The target is a metal-binding protein from Pseudomonadota: MNRIRCIAITLALPLMATGHNAFATDIEINVAKTPTCGCCTAWVDHLKDRGFNVETRDVTHAELNNIKAKMDIGPGLASCHTAVVDNYFIEGHVHANEIRSLIEDAPNARGLTVPGMPIGSPGMEMGDERDAYETLLVKHDGATETYREHR

The starting binder is a nanobody, numbered sequentially along its chain: QVQLVESGGGLVQAGGSLRLSCAASGRTFSLSTMGWFRRAPGKEREFVATIRLSGEVTFYTDSVKGRFTISRDHAKNTVSLQMNSLRPEDTAVYYCAAQNVNLKSRIEKLYDYWGQGTRVTVSA

Co-folded model of the target and the binder:
């Protein structure tokens, strides 16, 4: 058997399929939510519609609060669900585009949060009504900065 | 109330294989996920692999995909990490970890219980 001709030439060269979806990679995100949270489910659907590989886990309110406490997500930063992607938390109704930017930029931070459930955020669409809100970057020391403004 | 004990570490030459085991005892019915982390000399502890105990869904860090396999033995209440094609950069103390929360995660802070670690040394 000539191992060199089988390994080096035929398989390695075509793996860079040019011009056809070569850069598409699903981001894996894991979501903790309570069983009856409708807006959480709507947010999950928002991510799935935009190519995320989403796994959900139904947890009790006590378990969800414990998850937030372990990651130092205090009441002022909290929302109805908590997700993790890579080494980041994603708290609440963060837009899929912001999650992609987070992964691409890879800042030295704890994660992103949209505190509460602002009307018009992903999974919280209520007709034409929209709250102004911010997506916040949460730094390792707990300080926040605006990641994106939403008007 | 959960104790985790690792075994199976040792010295192996590059290209070789090792199988780590983690035995869980105590109140193990509360566990939802078990996994493996490692700390290489001079580095921070990093995620390696996890298995959700219900449904046995697995997840791996990129550097070990295709080489490491995490699995569960229901009868012995153990989780194992089969490590093939070992490289010198796999040298580390390997820690078993477990979480009550039902969430697959790379985030170390979400793991409630930890073993003492087992040393793996991969020589060139």
């Amino acid at each position: 058997m000539n191992r060199i001709r089988c390994i080096a030439i035929t398989l390695a060269l075509p793996l860079m399929a040019t011009g056809h979806n070569a850069f598409a990679t699903d981001i894996e995100i894991n979501v903790a939510k309570t069983p009856t949270c409708g807006c959480c489910t709507a947010w999950v659907d928002h991510l799935k519609d935009r190519g995320f590989n989403v796994e959900t886990r139904d947890v009790t309110h006590a378990e969800l609060n414990n998850i937030k406490a372990k990651m130092d997500i205090g009441p002022g930063l909290a929302s109805c669900h908590t997700a993790v992607v890579d080494n980041y938390f994603i708290e609440g109704h963060v837009h899929a585009n912001e999650i992609r930017s987070l992964i691409e930029d890879a800042p030295n931070a704890r994660g992103l949060t949209v505190p509460g459930m602002p009307i018009g955020s992903p999974g919280m669409e209520m007709g034409d009504e929209r709250d102004a809100y911010e997506t916040l970057l949460v730094k390792h020391d707990g300080a926040t900065e605006t990641y994106r403004e939403h008007r | 109330q959960v104790q985790l004990v690792e075994s199976g570490g040792g010295l192996v030459q590059a290209g070789g294989s090792l199988r780590l085991s983690c035995a869980a005892s105590g109140r193990t019915f509360s566990l939802s996920t078990m996994g493996w982390f490692r700390r290489a000399p001079g580095k921070e502890r990093e995620f390696v692999a996890t298995i959700r105990l219900s449904g046995e869904v697995t997840f791996y860090t990129d550097s070990v995909k295709g080489r490491f396999t995490i699995s569960r033995d229901h009868a012995k209440n153990t989780v194992s990490l089969q490590m093939n094609s070992l490289r010198p950069e796999d040298t580390a103390v390997y820690y078993c970890a477990a979480q009550n929360v039902n969430l697959k995660s790379r985030i170390e802070k979400l793991y409630d219980y930890w073993g003492q670690g087992t040393r793996v040394t991969v020589s060139a």

All structures and binding effects here come from computation, not from experiment.

With the starting design as the parent, what does D112Q do to a binder CDR3 aspartate that forms a salt bridge with target K70?

Predicted affinity decreases sharply, and the model cannot place the binder reliably. Glutamine is neutral and longer than aspartate, so its polar end may sit poorly against the lysine.

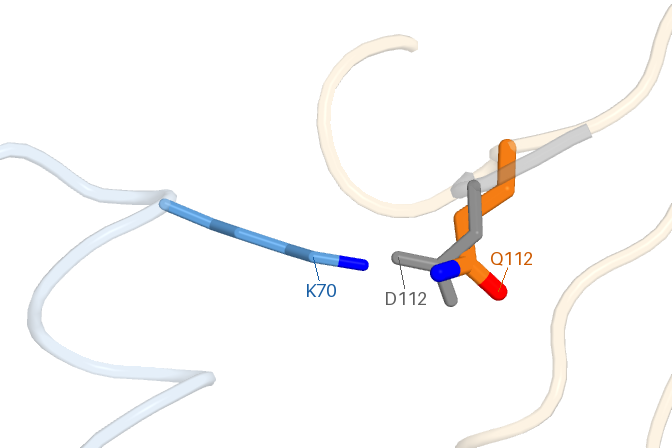
D112Q is shown near target K70, with the old side chain gray, the new one orange and the target's residues blue. Here and below, any dashes link polar atoms that lie close in one sampled model; some don't hold up in repeat predictions, and the text doesn't count them.

How does F59W/K109Q/D112S fare? In the parent, F59 in CDR2 grazes target E28, while in CDR3 K109 brushes target K70 and D112 pairs with it.

This design comes out far behind in the prediction, with no dependable binding position. The loss cannot be assigned to any one mutation.

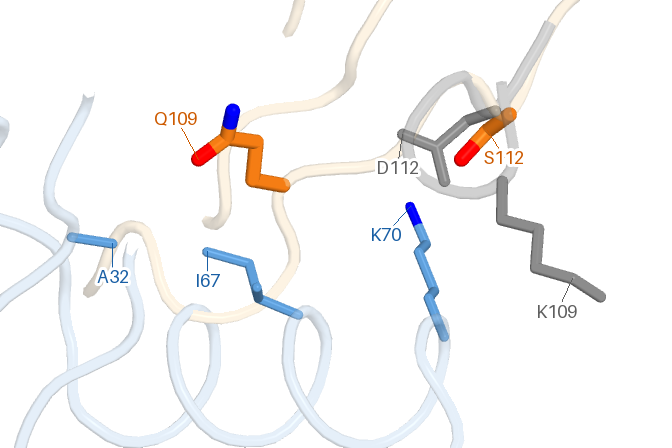
K109Q and D112S are laid onto the parent's pose near target A32, I67 and K70.

What follows from L103S/R106Y/L110I in CDR3? Binder L103 nestles against target N30, V31, A32 and V84, R106 rests on target D86, and L110 meets target I67 and M71.

The result is a large predicted loss, and the binding geometry becomes uncertain. A small, polar serine may leave the largely nonpolar strand surface uncovered, though the other mutations could also be responsible.

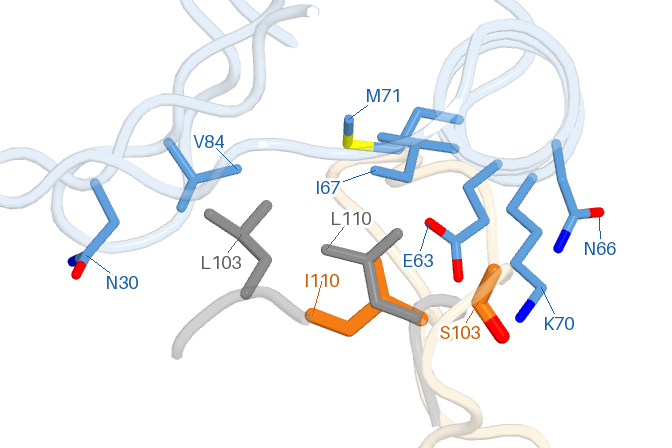
L103S and L110I are overlaid on the parent's pose, with target residues including N30, I67, M71 and V84.

Does F59Y/N100D/R106E help or hurt? Binder F59 lightly contacts target E28, N100 has no consistent partner, and R106 lies against target D86.

The design is much less likely to bind, by the model, which settles on no clear complex. A glutamate beside target D86 could be repelled, but its effect is not separated from the others.

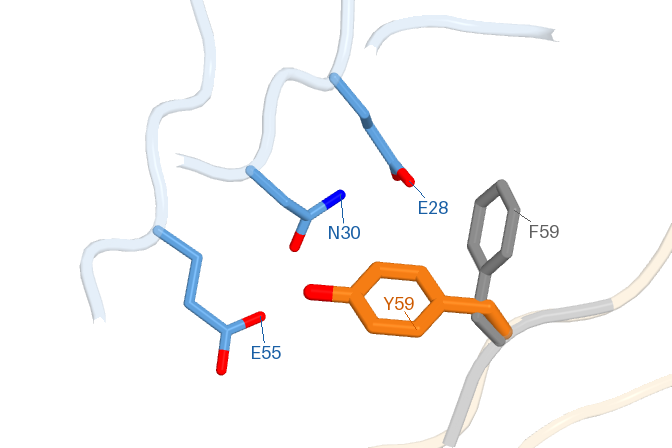
F59Y is superimposed on the parent's pose near target E28, N30 and E55.

What happens with L110V alone, where the binder's leucine leans on I67 and M71 of a target helix?

The modelled interface deteriorates severely, leaving no trustworthy contacts to inspect. Valine is still hydrophobic, but it is shorter and branches nearer the backbone, so it probably fits the helix less well.

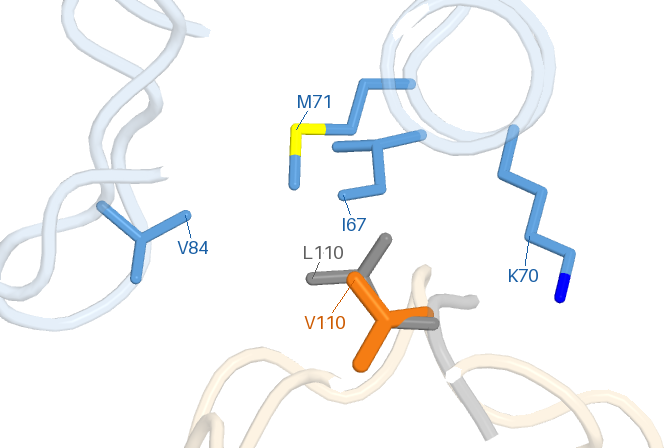
L110V appears with target I67, K70, M71 and V84.

How does D112I compare with the parent, whose aspartate pairs with target K70?

It falls far behind in the prediction and has no reliable placement. Isoleucine offers the lysine's charged end neither an opposite charge nor a hydrogen bond, which is a likely cause.

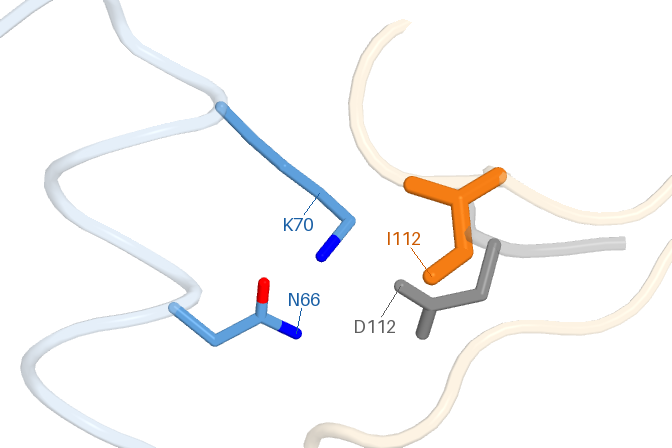
D112I is drawn beside target N66 and K70.

What does L110Y do, putting an aromatic ring where the binder's leucine contacts target I67 and M71?

Predicted affinity decreases steeply, and the bound arrangement is unresolved. Tyrosine may be too bulky or polar here. Together with the valine result, this suggests a site sensitive to side-chain shape.

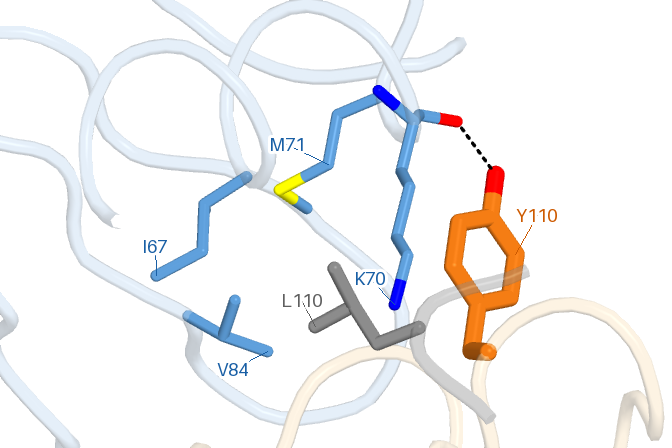
L110Y is shown among target I67, K70, M71 and V84.

And what of D112S by itself, again replacing the salt-bridge partner of target K70?

Predicted affinity is about unchanged, and the parent is retained. Binder S112 hydrogen-bonds to target K70, so a short polar side chain seems sufficient even without a charge. The loss with F59W/K109Q/D112S therefore probably arises from the other mutations or from the combination.

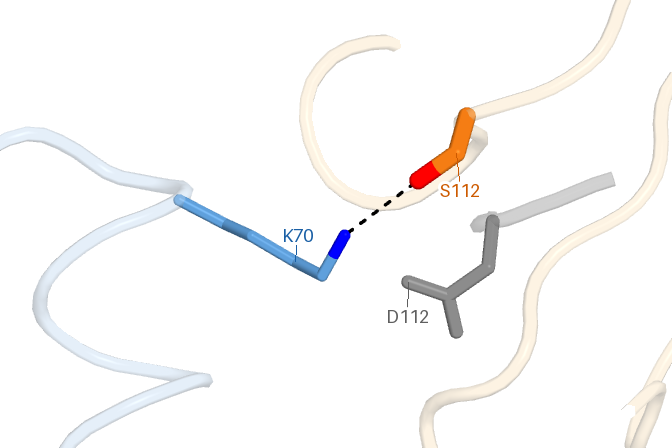
D112S is pictured with target K70.

Does K104L matter, given that this binder CDR3 lysine holds target N30 through a backbone hydrogen bond?

The modelled interface improves, and this design becomes the parent. L104 keeps the same backbone bond, so the contacts do not explain the gain.

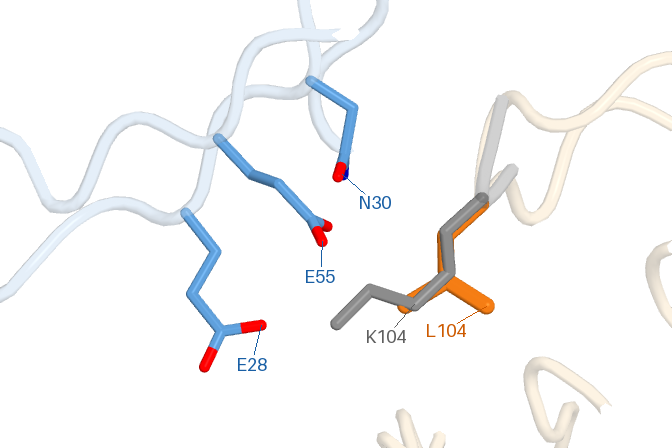
K104L appears near target E28, N30 and E55.

Where does R52Q/N102E/S105W land? Binder R52 in CDR2 forms a salt bridge with target E55 and lies against the like-charged target R57. Binder N102 also contacts that arginine, and S105 skims target V84.

It comes out behind in the prediction. E102 gains a salt bridge to target R57, but Q52 has no lasting contact and W105 only brushes target E55 and R57. The binder shifts: its V101 moves from target I67 to E63, L104 takes over from L103 against target N30, and R106 replaces F59 against target E28. Losing the E55 pairing, or the shift itself, may outweigh the new bridge.

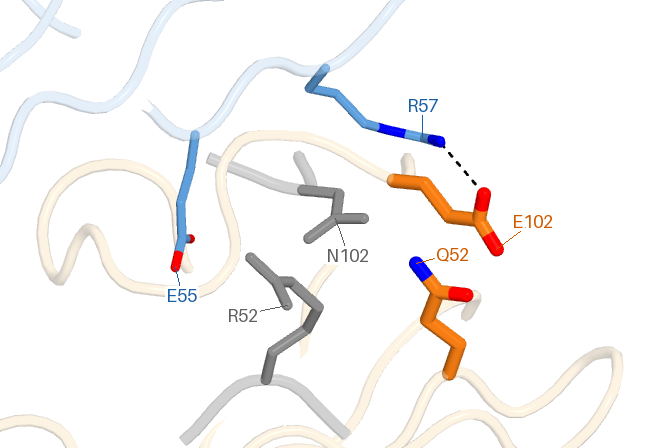
N102E and R52Q are shown with target E55 and R57.

What comes of S54D, at a binder CDR2 serine that has no regular contact with the target?

It brings a predicted gain and joins K104L in the new parent. D54 forms a salt bridge with target R57, although binder F59 loses touch with target E28. The acid probably helps by balancing an arginine that sits close to the binder's own positive R52.

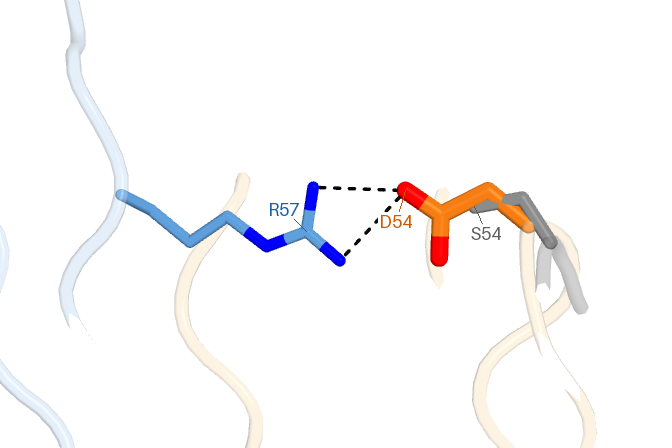
S54D is drawn next to target R57.

How does the model respond to I107V, where the binder's CDR3 isoleucine fits against target M71, V84 and N87?

Predicted affinity decreases greatly, and no convincing complex emerges. Valine is only one carbon smaller, which suggests that this spot needs to be filled closely.

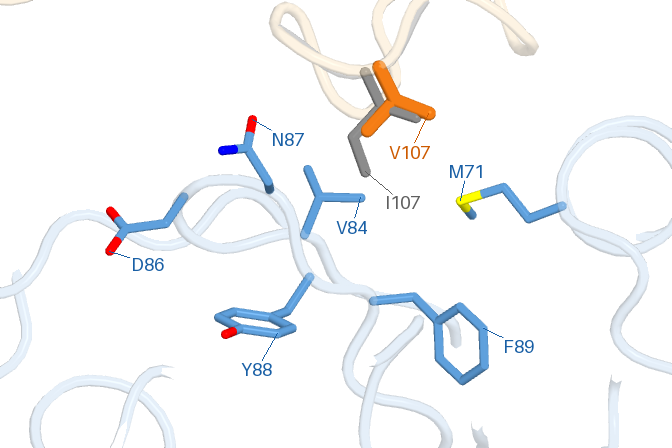
I107V is laid onto the parent's pose amid target residues including M71, V84 and N87.

What is the effect of R106L, given that the binder's arginine lies along target loop residues D86 and N87?

The design is far less likely to bind, by the model, and its position is uncertain. Leucine presumably suits this polar, acidic loop less well than a long, positive side chain does.

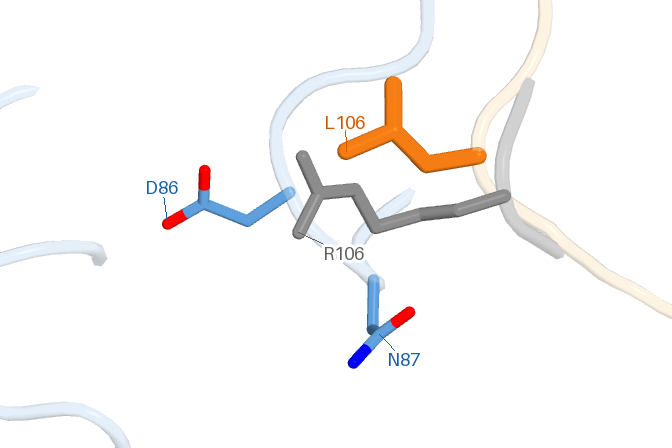
R106L appears beside target D86 and N87.

How does G55D/N102S/L103I turn out? Binder G55 in CDR2 has no stable partner, N102 rests on target R57, and L103 sits among target N30, V31, A32, I67 and V84.

Predicted affinity increases greatly, making this design the parent. Binder D55 forms a salt bridge with target R57. S102 stays against that arginine and hydrogen-bonds to it and to target E63, with a backbone bond to E63 as well. I103 keeps the leucine's contacts and adds target A83.

Elsewhere, target E28 regains binder F59 and pairs with framework K65, though the binder's like-charged D62 also comes close. Binder K109 no longer rests on target K70. The richer polar network around target R57 plausibly drives the gain, but this design alone cannot apportion credit.

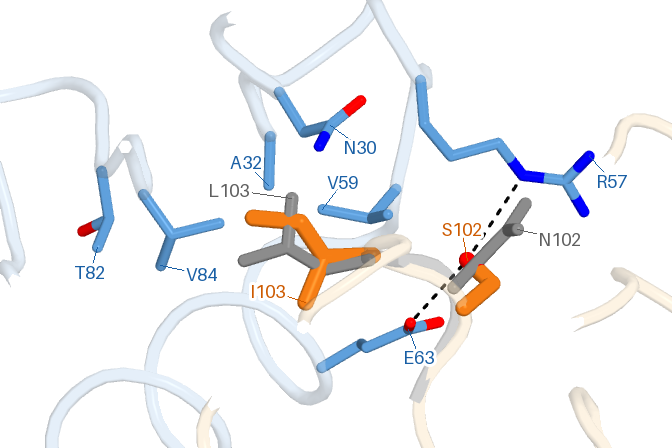
L103I and N102S are shown with target residues including N30, A32, R57, E63 and V84.

What if I103L restores the binder's leucine, where isoleucine contacts target N30, V31, A32, I67, A83 and V84?

The two designs are roughly level in the prediction, and the parent keeps I103. Leucine gives up only the A83 contact. Either side chain seems to fit, so the preceding gain probably comes from G55D, N102S or both.

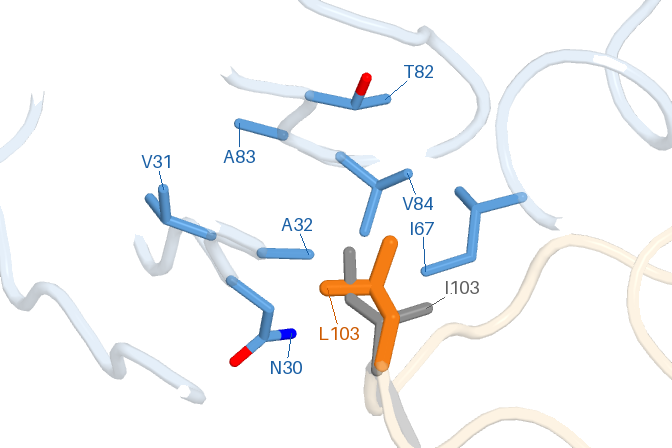
I103L is pictured among target residues including V31, A32, I67, A83 and V84.

What results from R52N/D54I/V101W? Binder R52 pairs with target E55 and touches target R57, D54 bridges to that arginine, and V101 in CDR3 lies on target helix residues E63, N66, I67 and K70.

The modelled interface deteriorates badly. N52 still touches target R57 but loses the E55 bridge, and I54 has no persistent contact. W101 meets the same helix residues, yet binder S102 loses hydrogen bonds to target R57 and E63. Binder D62 also leaves the vicinity of target E28. The eroded polar network is a likely cause, though no single mutation can be blamed.

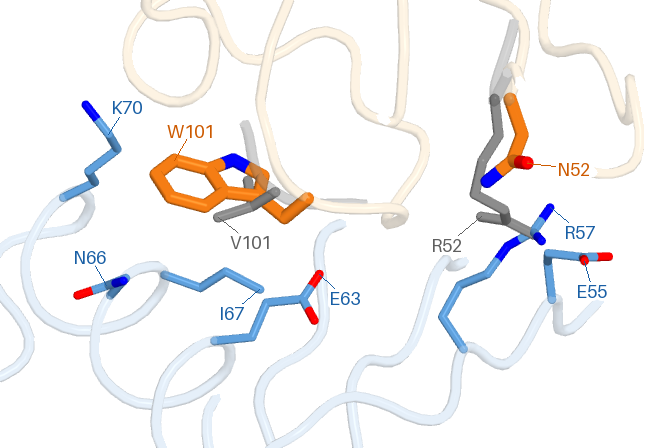
V101W and R52N appear with target E55, R57, E63, N66, I67 and K70.

How does D54L fare alone, replacing a binder aspartate that pairs with target R57?

It gives a predicted loss, so the parent stands. L54 merely grazes the arginine. Since aspartate outperforms both serine and leucine here in the model, its negative charge is probably what counts.

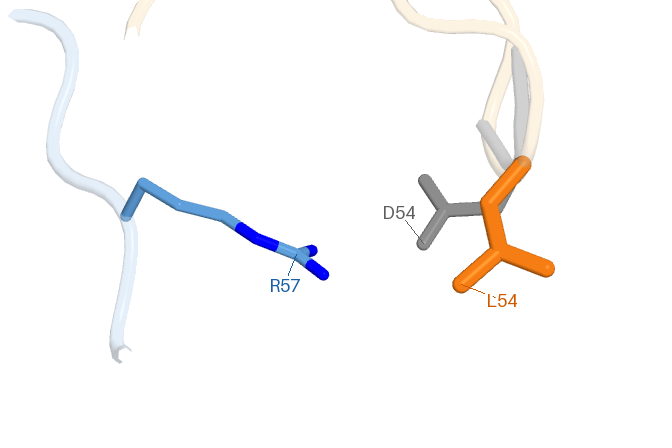
D54L is drawn near target R57.

The best design overall carries S54D/G55D/N102S/L103I/K104L and comes out far ahead of the start in the prediction, with a confidently modelled interface: QVQLVESGGGLVQAGGSLRLSCAASGRTFSLSTMGWFRRAPGKEREFVATIRLDDEVTFYTDSVKGRFTISRDHAKNTVSLQMNSLRPEDTAVYYCAAQNVSILSRIEKLYDYWGQGTRVTVSA

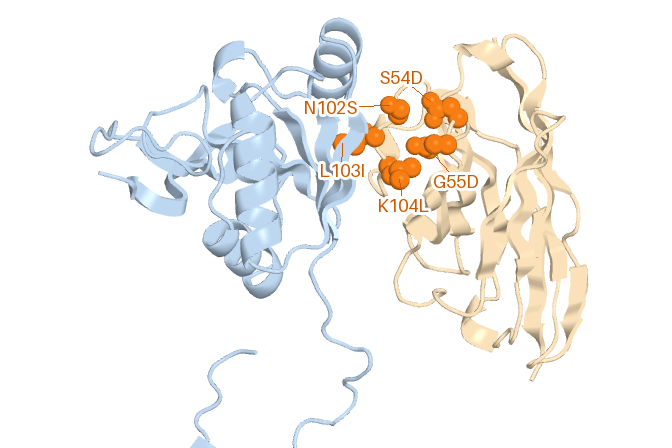
The whole final complex shows the target in pale blue and the binder in pale orange, with side chains that differ from the start as orange spheres.

Against this target, the predictions favor a binder that surrounds target R57 with acidic and small polar side chains. Aspartate at binder position 54 has the clearest support, while binder D55 and S102 are supported jointly. The best design also keeps binder R52 paired with target E55.

In the binder's CDR3, the predictions favor closely fitted hydrophobic residues: isoleucine or leucine at 103 against the target's strands, isoleucine at 107 by target V84, and leucine at 110 on the helix bearing target M71. They also prefer leucine over lysine at 104, arginine at 106 beside target D86 and N87, and a short polar residue, aspartate or serine, at 112 facing target K70.

The binder changes to avoid, by the model, are valine at 107 or 110, tyrosine at 110, leucine at 54 or 106, and glutamine or isoleucine at 112.